Q: The target is a C-type lysozyme inhibitor domain-containing protein from Alphaproteobacteria.

Target sequence: MRTPEIRSLFQNALLLAAASYLLAGCDELTRFTQERYECGNNPNGLVEIDFREFKKGSEAAVTFTDETIKMPIIESSDERFTLASQGLIVRVDRGSGTIRLTRGTSYRNVKCKKSKFRM

Starting minibinder: GLAEAERVEAEKMKKYGFDGPSGNAVLAREPNDKGEPVWSIYMPKKLSPDSNKYDVKSFEVPDN

Folding the sequences together gives this model.
Amino acid sequence: MRTPEIRSLFQNALLLAAASYLLAGCDELTRFTQERYECGNNPNGLVEIDFREFKKGSEAAVTFTDETIKMPIIESSDERFTLASQGLIVRVDRGSGTIRLTRGTSYRNVKCKKSKFRM
Amino acid sequence: GLAEAERVEAEKMKKYGFDGPSGNAVLAREPNDKGEPVWSIYMPKKLSPDSNKYDVKSFEVPDN
């Protein structure tokens, strides 16, 4: 049998490790971040853009009145997202909620309401 | 112009390996951060056919 001091330190270490695992799990759940742009009805047919991941190379969901498409994030910064796929470029101003839709030589702006979720 | 932007697009796709079946490019004319019209080239490529993750590149070609 080990000395009482060594046994006590081991028991305390096990309790601290178990608590740390639980706290780490809760922390990950409470730090989940999502950013959504809701555009309502507008003449361009853009309804919503939903960012569940913010890193370059991830996907965002772009919802039009008739479909939702997944678009890759080409550029990502504190000020802006740029999405590009299928001949369409979607540029999101994260400060204003203004969305630029570009196709070929035409672009137009849509004002959308930004919502930010922090868990 | 357009012809130059298309040439740069093809060159970059070949150079970075975006001309395969998982590669694509979006070419459009839009203002840059200074408000100057440019041709923008965005090149996403899935990391694999089943992936939801991409390797990505982007370039500007100034007008004239």

A: All structures and binding effects here are computed rather than measured, and may be mistaken.

Q: What does R29M/N52D do to the binder?

A: R29 makes a backbone hydrogen bond with target G104 and rests on T105, while binder N52, in a loop, grazes target G57, S58 and E59. The pair brings a large predicted loss. The mutant cannot be placed reliably on the target, and neither change can be blamed alone.

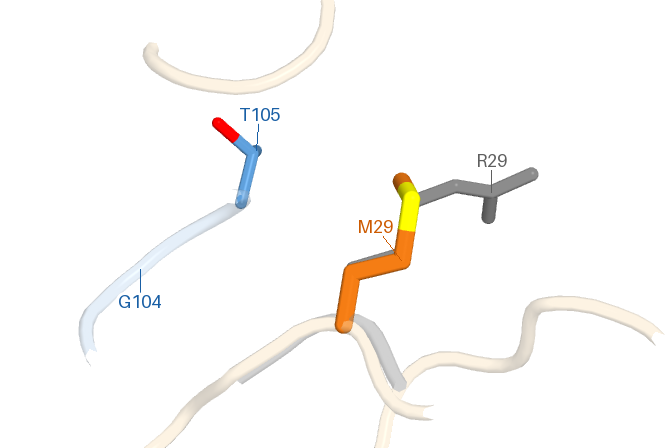
R29M is shown near target G104 and T105, with the old side chain gray, the new one orange and target residues blue. Throughout, dashed lines are the polar contacts of just the one model drawn; the text counts only contacts that most of the models share.

Q: How about M43L/V56T on the starting design?

A: M43 has no lasting target contact, and V56 lies against target K56 and I74. Predicted affinity increases, so both changes are kept. L43 still makes no stable contact, T56 keeps only target I74, and binder W39 now meets target T105. Threonine may suit a partly exposed strand position, but the two changes cannot be separated.

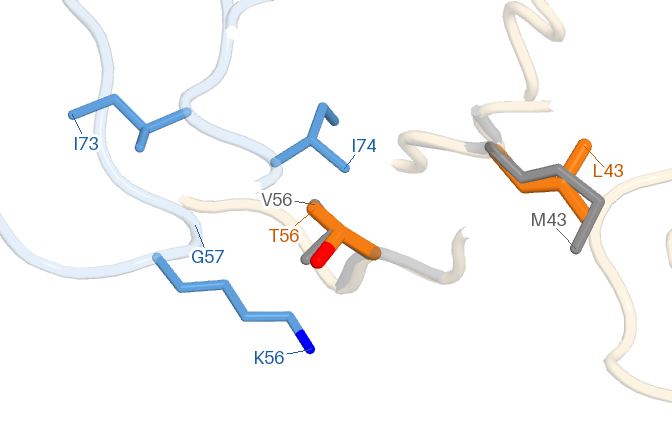
V56T and M43L are shown with target K56, G57, I73 and I74.

Q: What happens when A28K is added?

A: A28, in the first strand, sits against target I89. The change is predicted to be very harmful. No dependable binding arrangement emerges, perhaps because a long lysine cannot fit where a methyl group does.

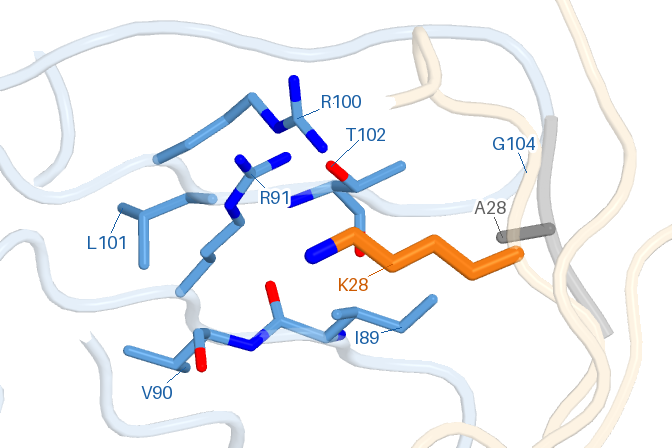
A28K is overlaid on the earlier pose, near target I89, R91 and R100.

Q: And A28I, putting a hydrophobic side chain at that contact with target I89?

A: This mutant is far inferior by the score to the best design so far. The binder docks differently, with I28 against target I74, E75 and T82. Together with lysine, this suggests that space at position 28 is tight.

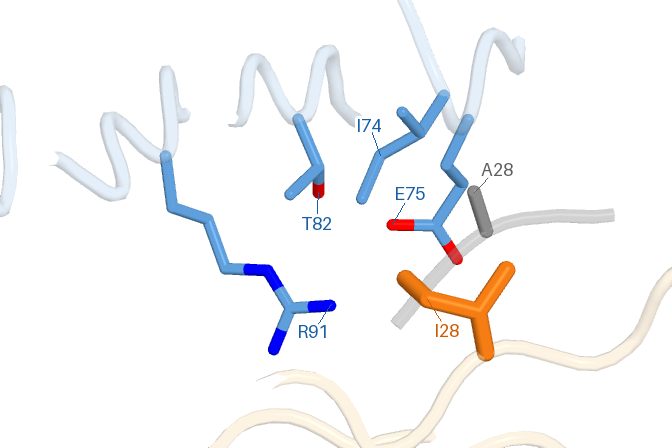
A28I is shown with the old binder superimposed, near target I74, E75, T82 and R91.

Q: What about N52S?

A: N52 only brushes target G57, S58 and E59. Predicted affinity decreases sharply with serine, and the binder's placement becomes uncertain. Such faint contacts do not explain the result.

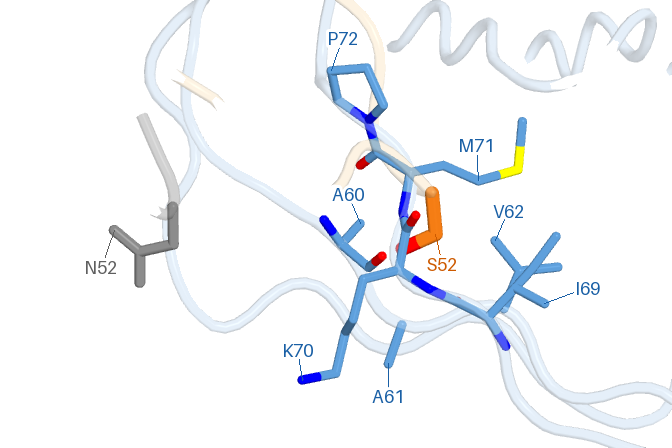
N52S is overlaid on the earlier pose, with target residues including A60, V62 and P72.

Q: How does P31A fare?

A: P31, in the first strand, nestles against target R100 and Y107, and its backbone hydrogen-bonds to R100. Alanine is predicted to be harmful. It holds no lasting contact. Binder E30 swaps its salt bridge from target R100 to R91 and loses T102, while binder Y42 leaves target T82 and hydrogen-bonds to R91. The proline ring probably supplies packing and holds this stretch in shape.

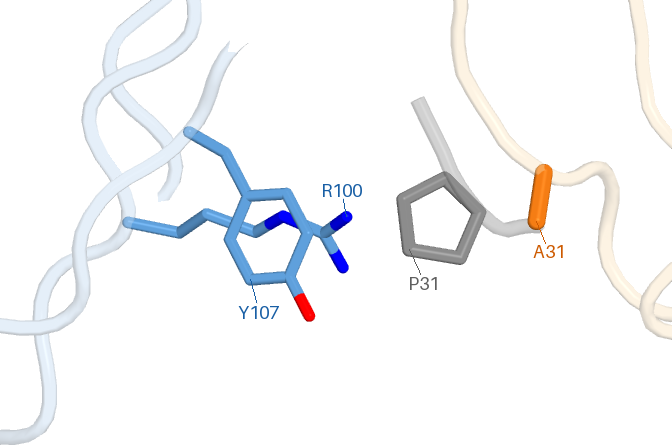
P31A is shown beside target R100 and Y107.

Q: What comes of P31Y/T56Y?

A: These replace the proline on target R100 and Y107 and the threonine on target I74. The combination is predicted to be severely damaging. The complex has no reliable arrangement, and either new ring might be crowding the interface.

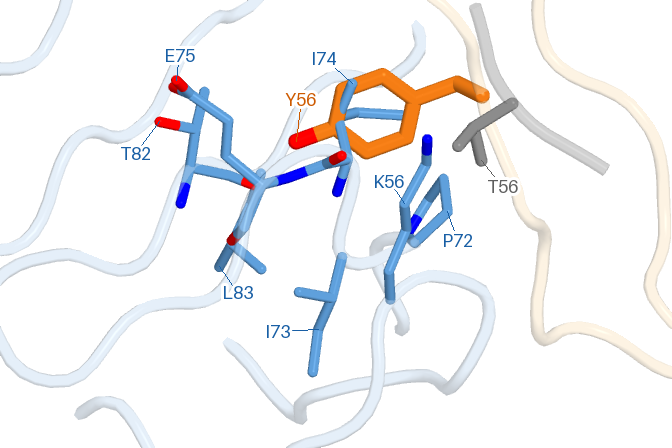
T56Y is overlaid on the earlier pose, near target K56, I74 and E75.

Q: And P31Y/K53H?

A: Besides the same proline, this replaces a loop lysine that forms a salt bridge with target E53 and a hydrogen bond with S58. The predicted loss is large. The binder shifts, and Y31 and H53 only skim the target. Binder E30 loses its bonds to target R100 and T102, and binder Y42 comes off target T82. Weakening two separate anchors is a plausible cause.

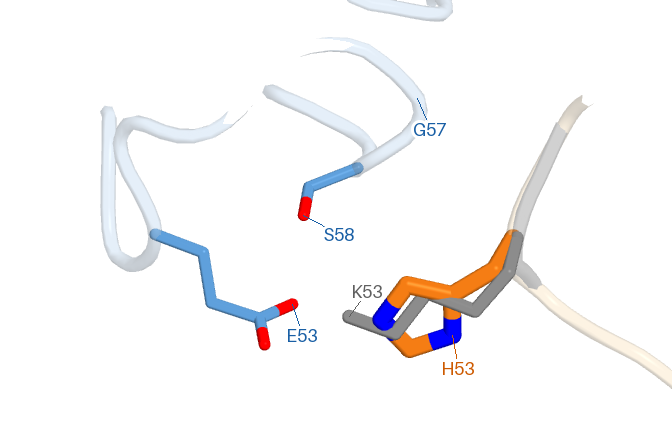
K53H is shown with target E53, G57 and S58.

Q: What does P31Y/Y42A give?

A: Here the proline changes along with Y42, a second-strand residue covering target I74, T82, A84 and I89. Predicted affinity decreases greatly, and no convincing docking remains. Alanine likely leaves that largely hydrophobic patch uncovered, though P31Y could also account for the loss.

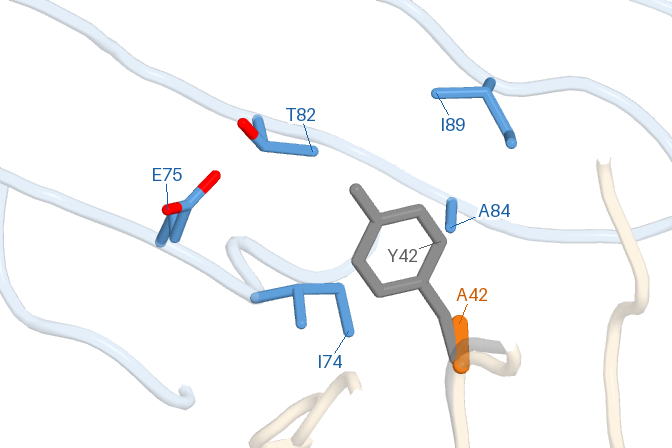
Y42A is overlaid on the earlier pose, near target I74, T82, A84 and I89.

Q: How about E30D/D33N?

A: E30 forms a salt bridge with target R100 and a hydrogen bond with T102. Binder D33, in a loop, pairs with target R80 and R91. By the score, the mutant is far inferior. D30 pairs with target R91 and R100 but misses T102, and N33 has no persistent contact. Shorter reach at 30, lost charge at 33, or both may be responsible.

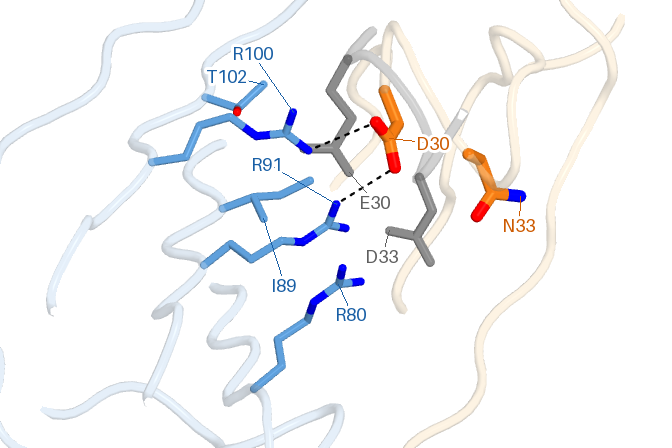
E30D and D33N are shown with target R80, R91, R100 and T102.

Q: What is the effect of P44Y?

A: P44, in the second strand, rests on target P72 and I74. Tyrosine is predicted to be advantageous and joins M43L/V56T in the best design so far. It keeps those contacts, reaches target S85 and hydrogen-bonds to the backbone of Q86. Binder T56 gains hydrogen bonds with target K56 and I74, as does binder S58 with target E75, although binder A28 leaves target I89. The larger ring seems to cover surface that proline cannot reach.

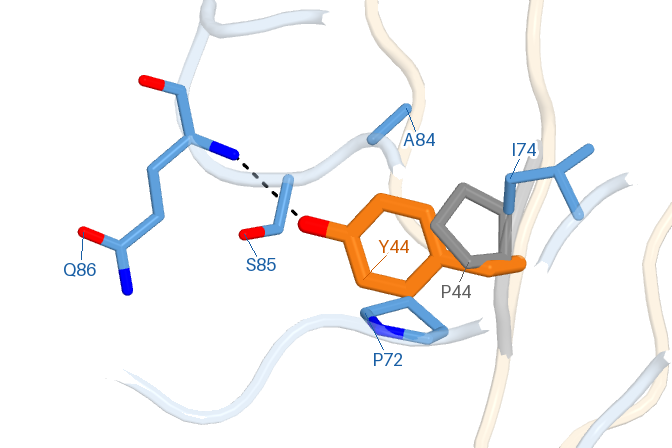
P44Y is shown with target P72, I74, S85 and Q86.

Q: On that design, what does A28D/R29L do?

A: A28 now touches target G104, while R29 pairs backbones with that glycine and leans on target T105. The result is a large predicted loss. D28 meets target I89 and forms salt bridges with R91 and R100, and the L29 backbone bonds to target R100 instead of G104. Binder Y42 gains a hydrogen bond to target E75, but binder V26 loses target S85 and G87, and binder E30 no longer lies along target R100. The new salt bridges apparently cannot make up for disturbing the first strand.

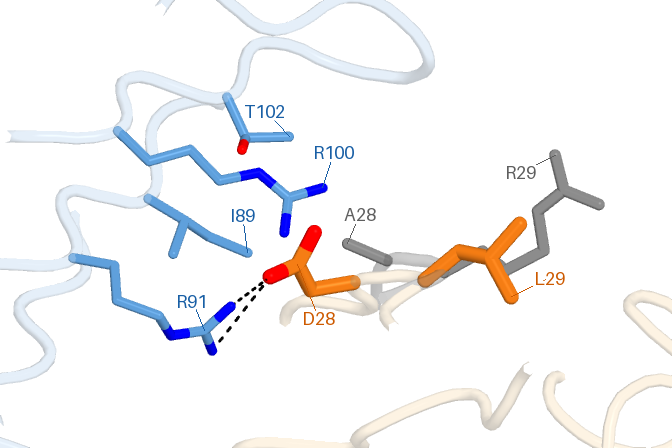
A28D and R29L are shown with the old binder superimposed, near target I89, R91, R100 and T102.

Q: What about L43F/N52R?

A: L43 is at the fringe of target I74, and N52 at the fringe of target G57, S58 and E59. The pair is predicted to be tolerated, with no clear gain, and is not kept. Both new side chains stay just as peripheral. The contacts do not show why arginine is accepted here when serine is not.

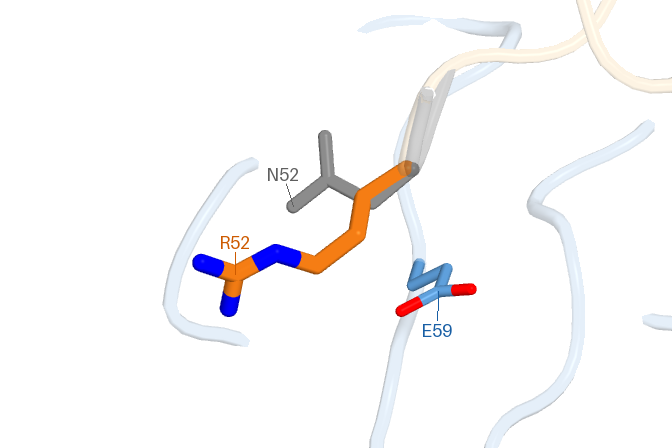
N52R is shown near target E59.

Q: And K57R?

A: K57, in the third strand, makes only glancing contact with target I74. Predicted affinity is essentially unchanged, so lysine stays. Arginine is equally marginal and carries the same charge, which probably explains the similarity.

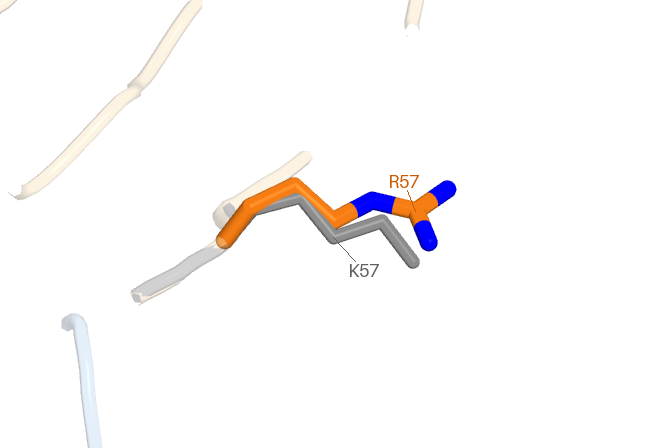
K57R is shown with no target residue close enough to draw.

Q: How does Y54F compare?

A: Y54 pairs backbones with target G57, lies against G57, E59 and P72, and hydrogen-bonds to E59. The change is predicted to be harmless but no improvement, and is not carried forward. F54 keeps everything except the hydrogen bond to target E59, suggesting that the ring and backbone matter more than the hydroxyl.

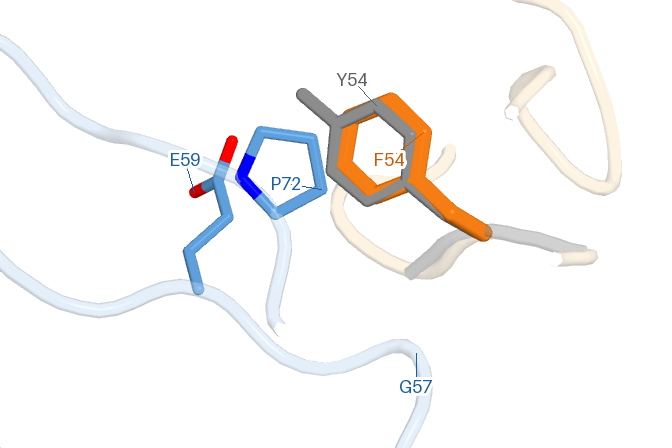
Y54F is shown with target G57, E59 and P72.

Q: What happens with R29G/Y42F?

A: R29 holds target G104 and T105. Y42 covers target I74, T82, A84 and I89, and hydrogen-bonds to R91. This mutant is predicted to be highly damaging, and its position on the target is unresolved. Glycine may loosen the strand, and phenylalanine lacks the hydroxyl for target R91, but neither effect is isolated.

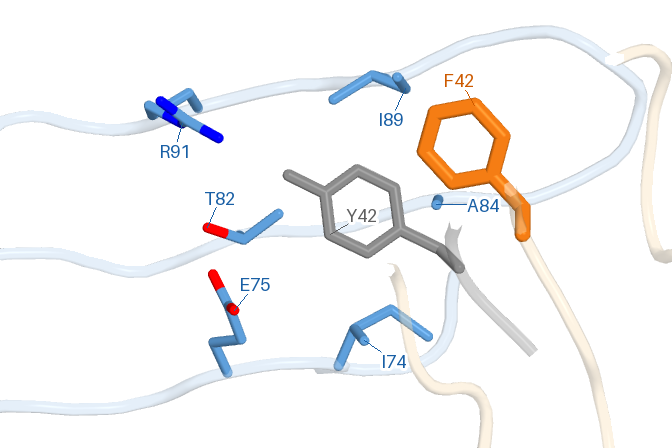
Y42F is overlaid on the earlier pose, near target I74, T82, I89 and R91.

Q: Which design is best overall?

A: The one carrying M43L/P44Y/V56T, which is far superior to the start by the score.

Final sequence: GLAEAERVEAEKMKKYGFDGPSGNAVLAREPNDKGEPVWSIYLYKKLSPDSNKYDTKSFEVPDN

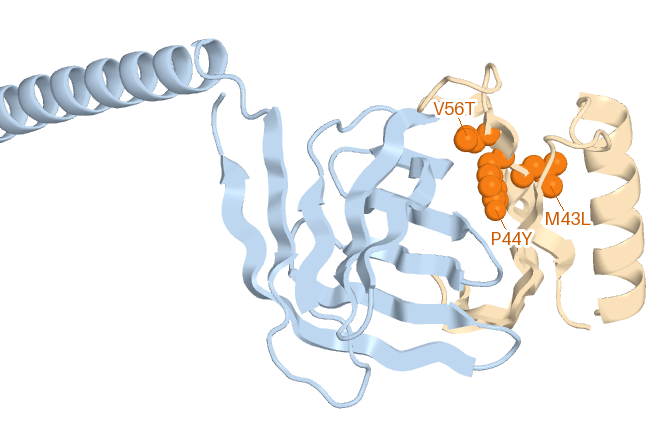
The whole final complex is shown with the target pale blue, the binder pale orange and side chains that differ from the start as orange spheres.

Q: What does this target want from a binder?

A: The predictions favor strands that make backbone hydrogen bonds to target G104 and G57, through binder positions 29 and 54, and cover the hydrophobic surface around target P72, I74, A84 and I89. Binder V26, Y42 and Y44 provide that cover, with Y44 also bonding to the backbone of target Q86. Binder position 54 accepts tyrosine or phenylalanine, and threonine at 56 offers both packing and hydrogen bonds.

Around this core, they favor complementary charges: binder E30 and D33 facing target R80, R91 and R100, and binder K53 facing target E53. They also favor a small alanine at binder position 28 and proline at 31. They argue against bulk at 28 and serine at 52. Replacing binder R29, Y42 or the salt-bridging residues also looks risky, though that evidence comes only from paired changes.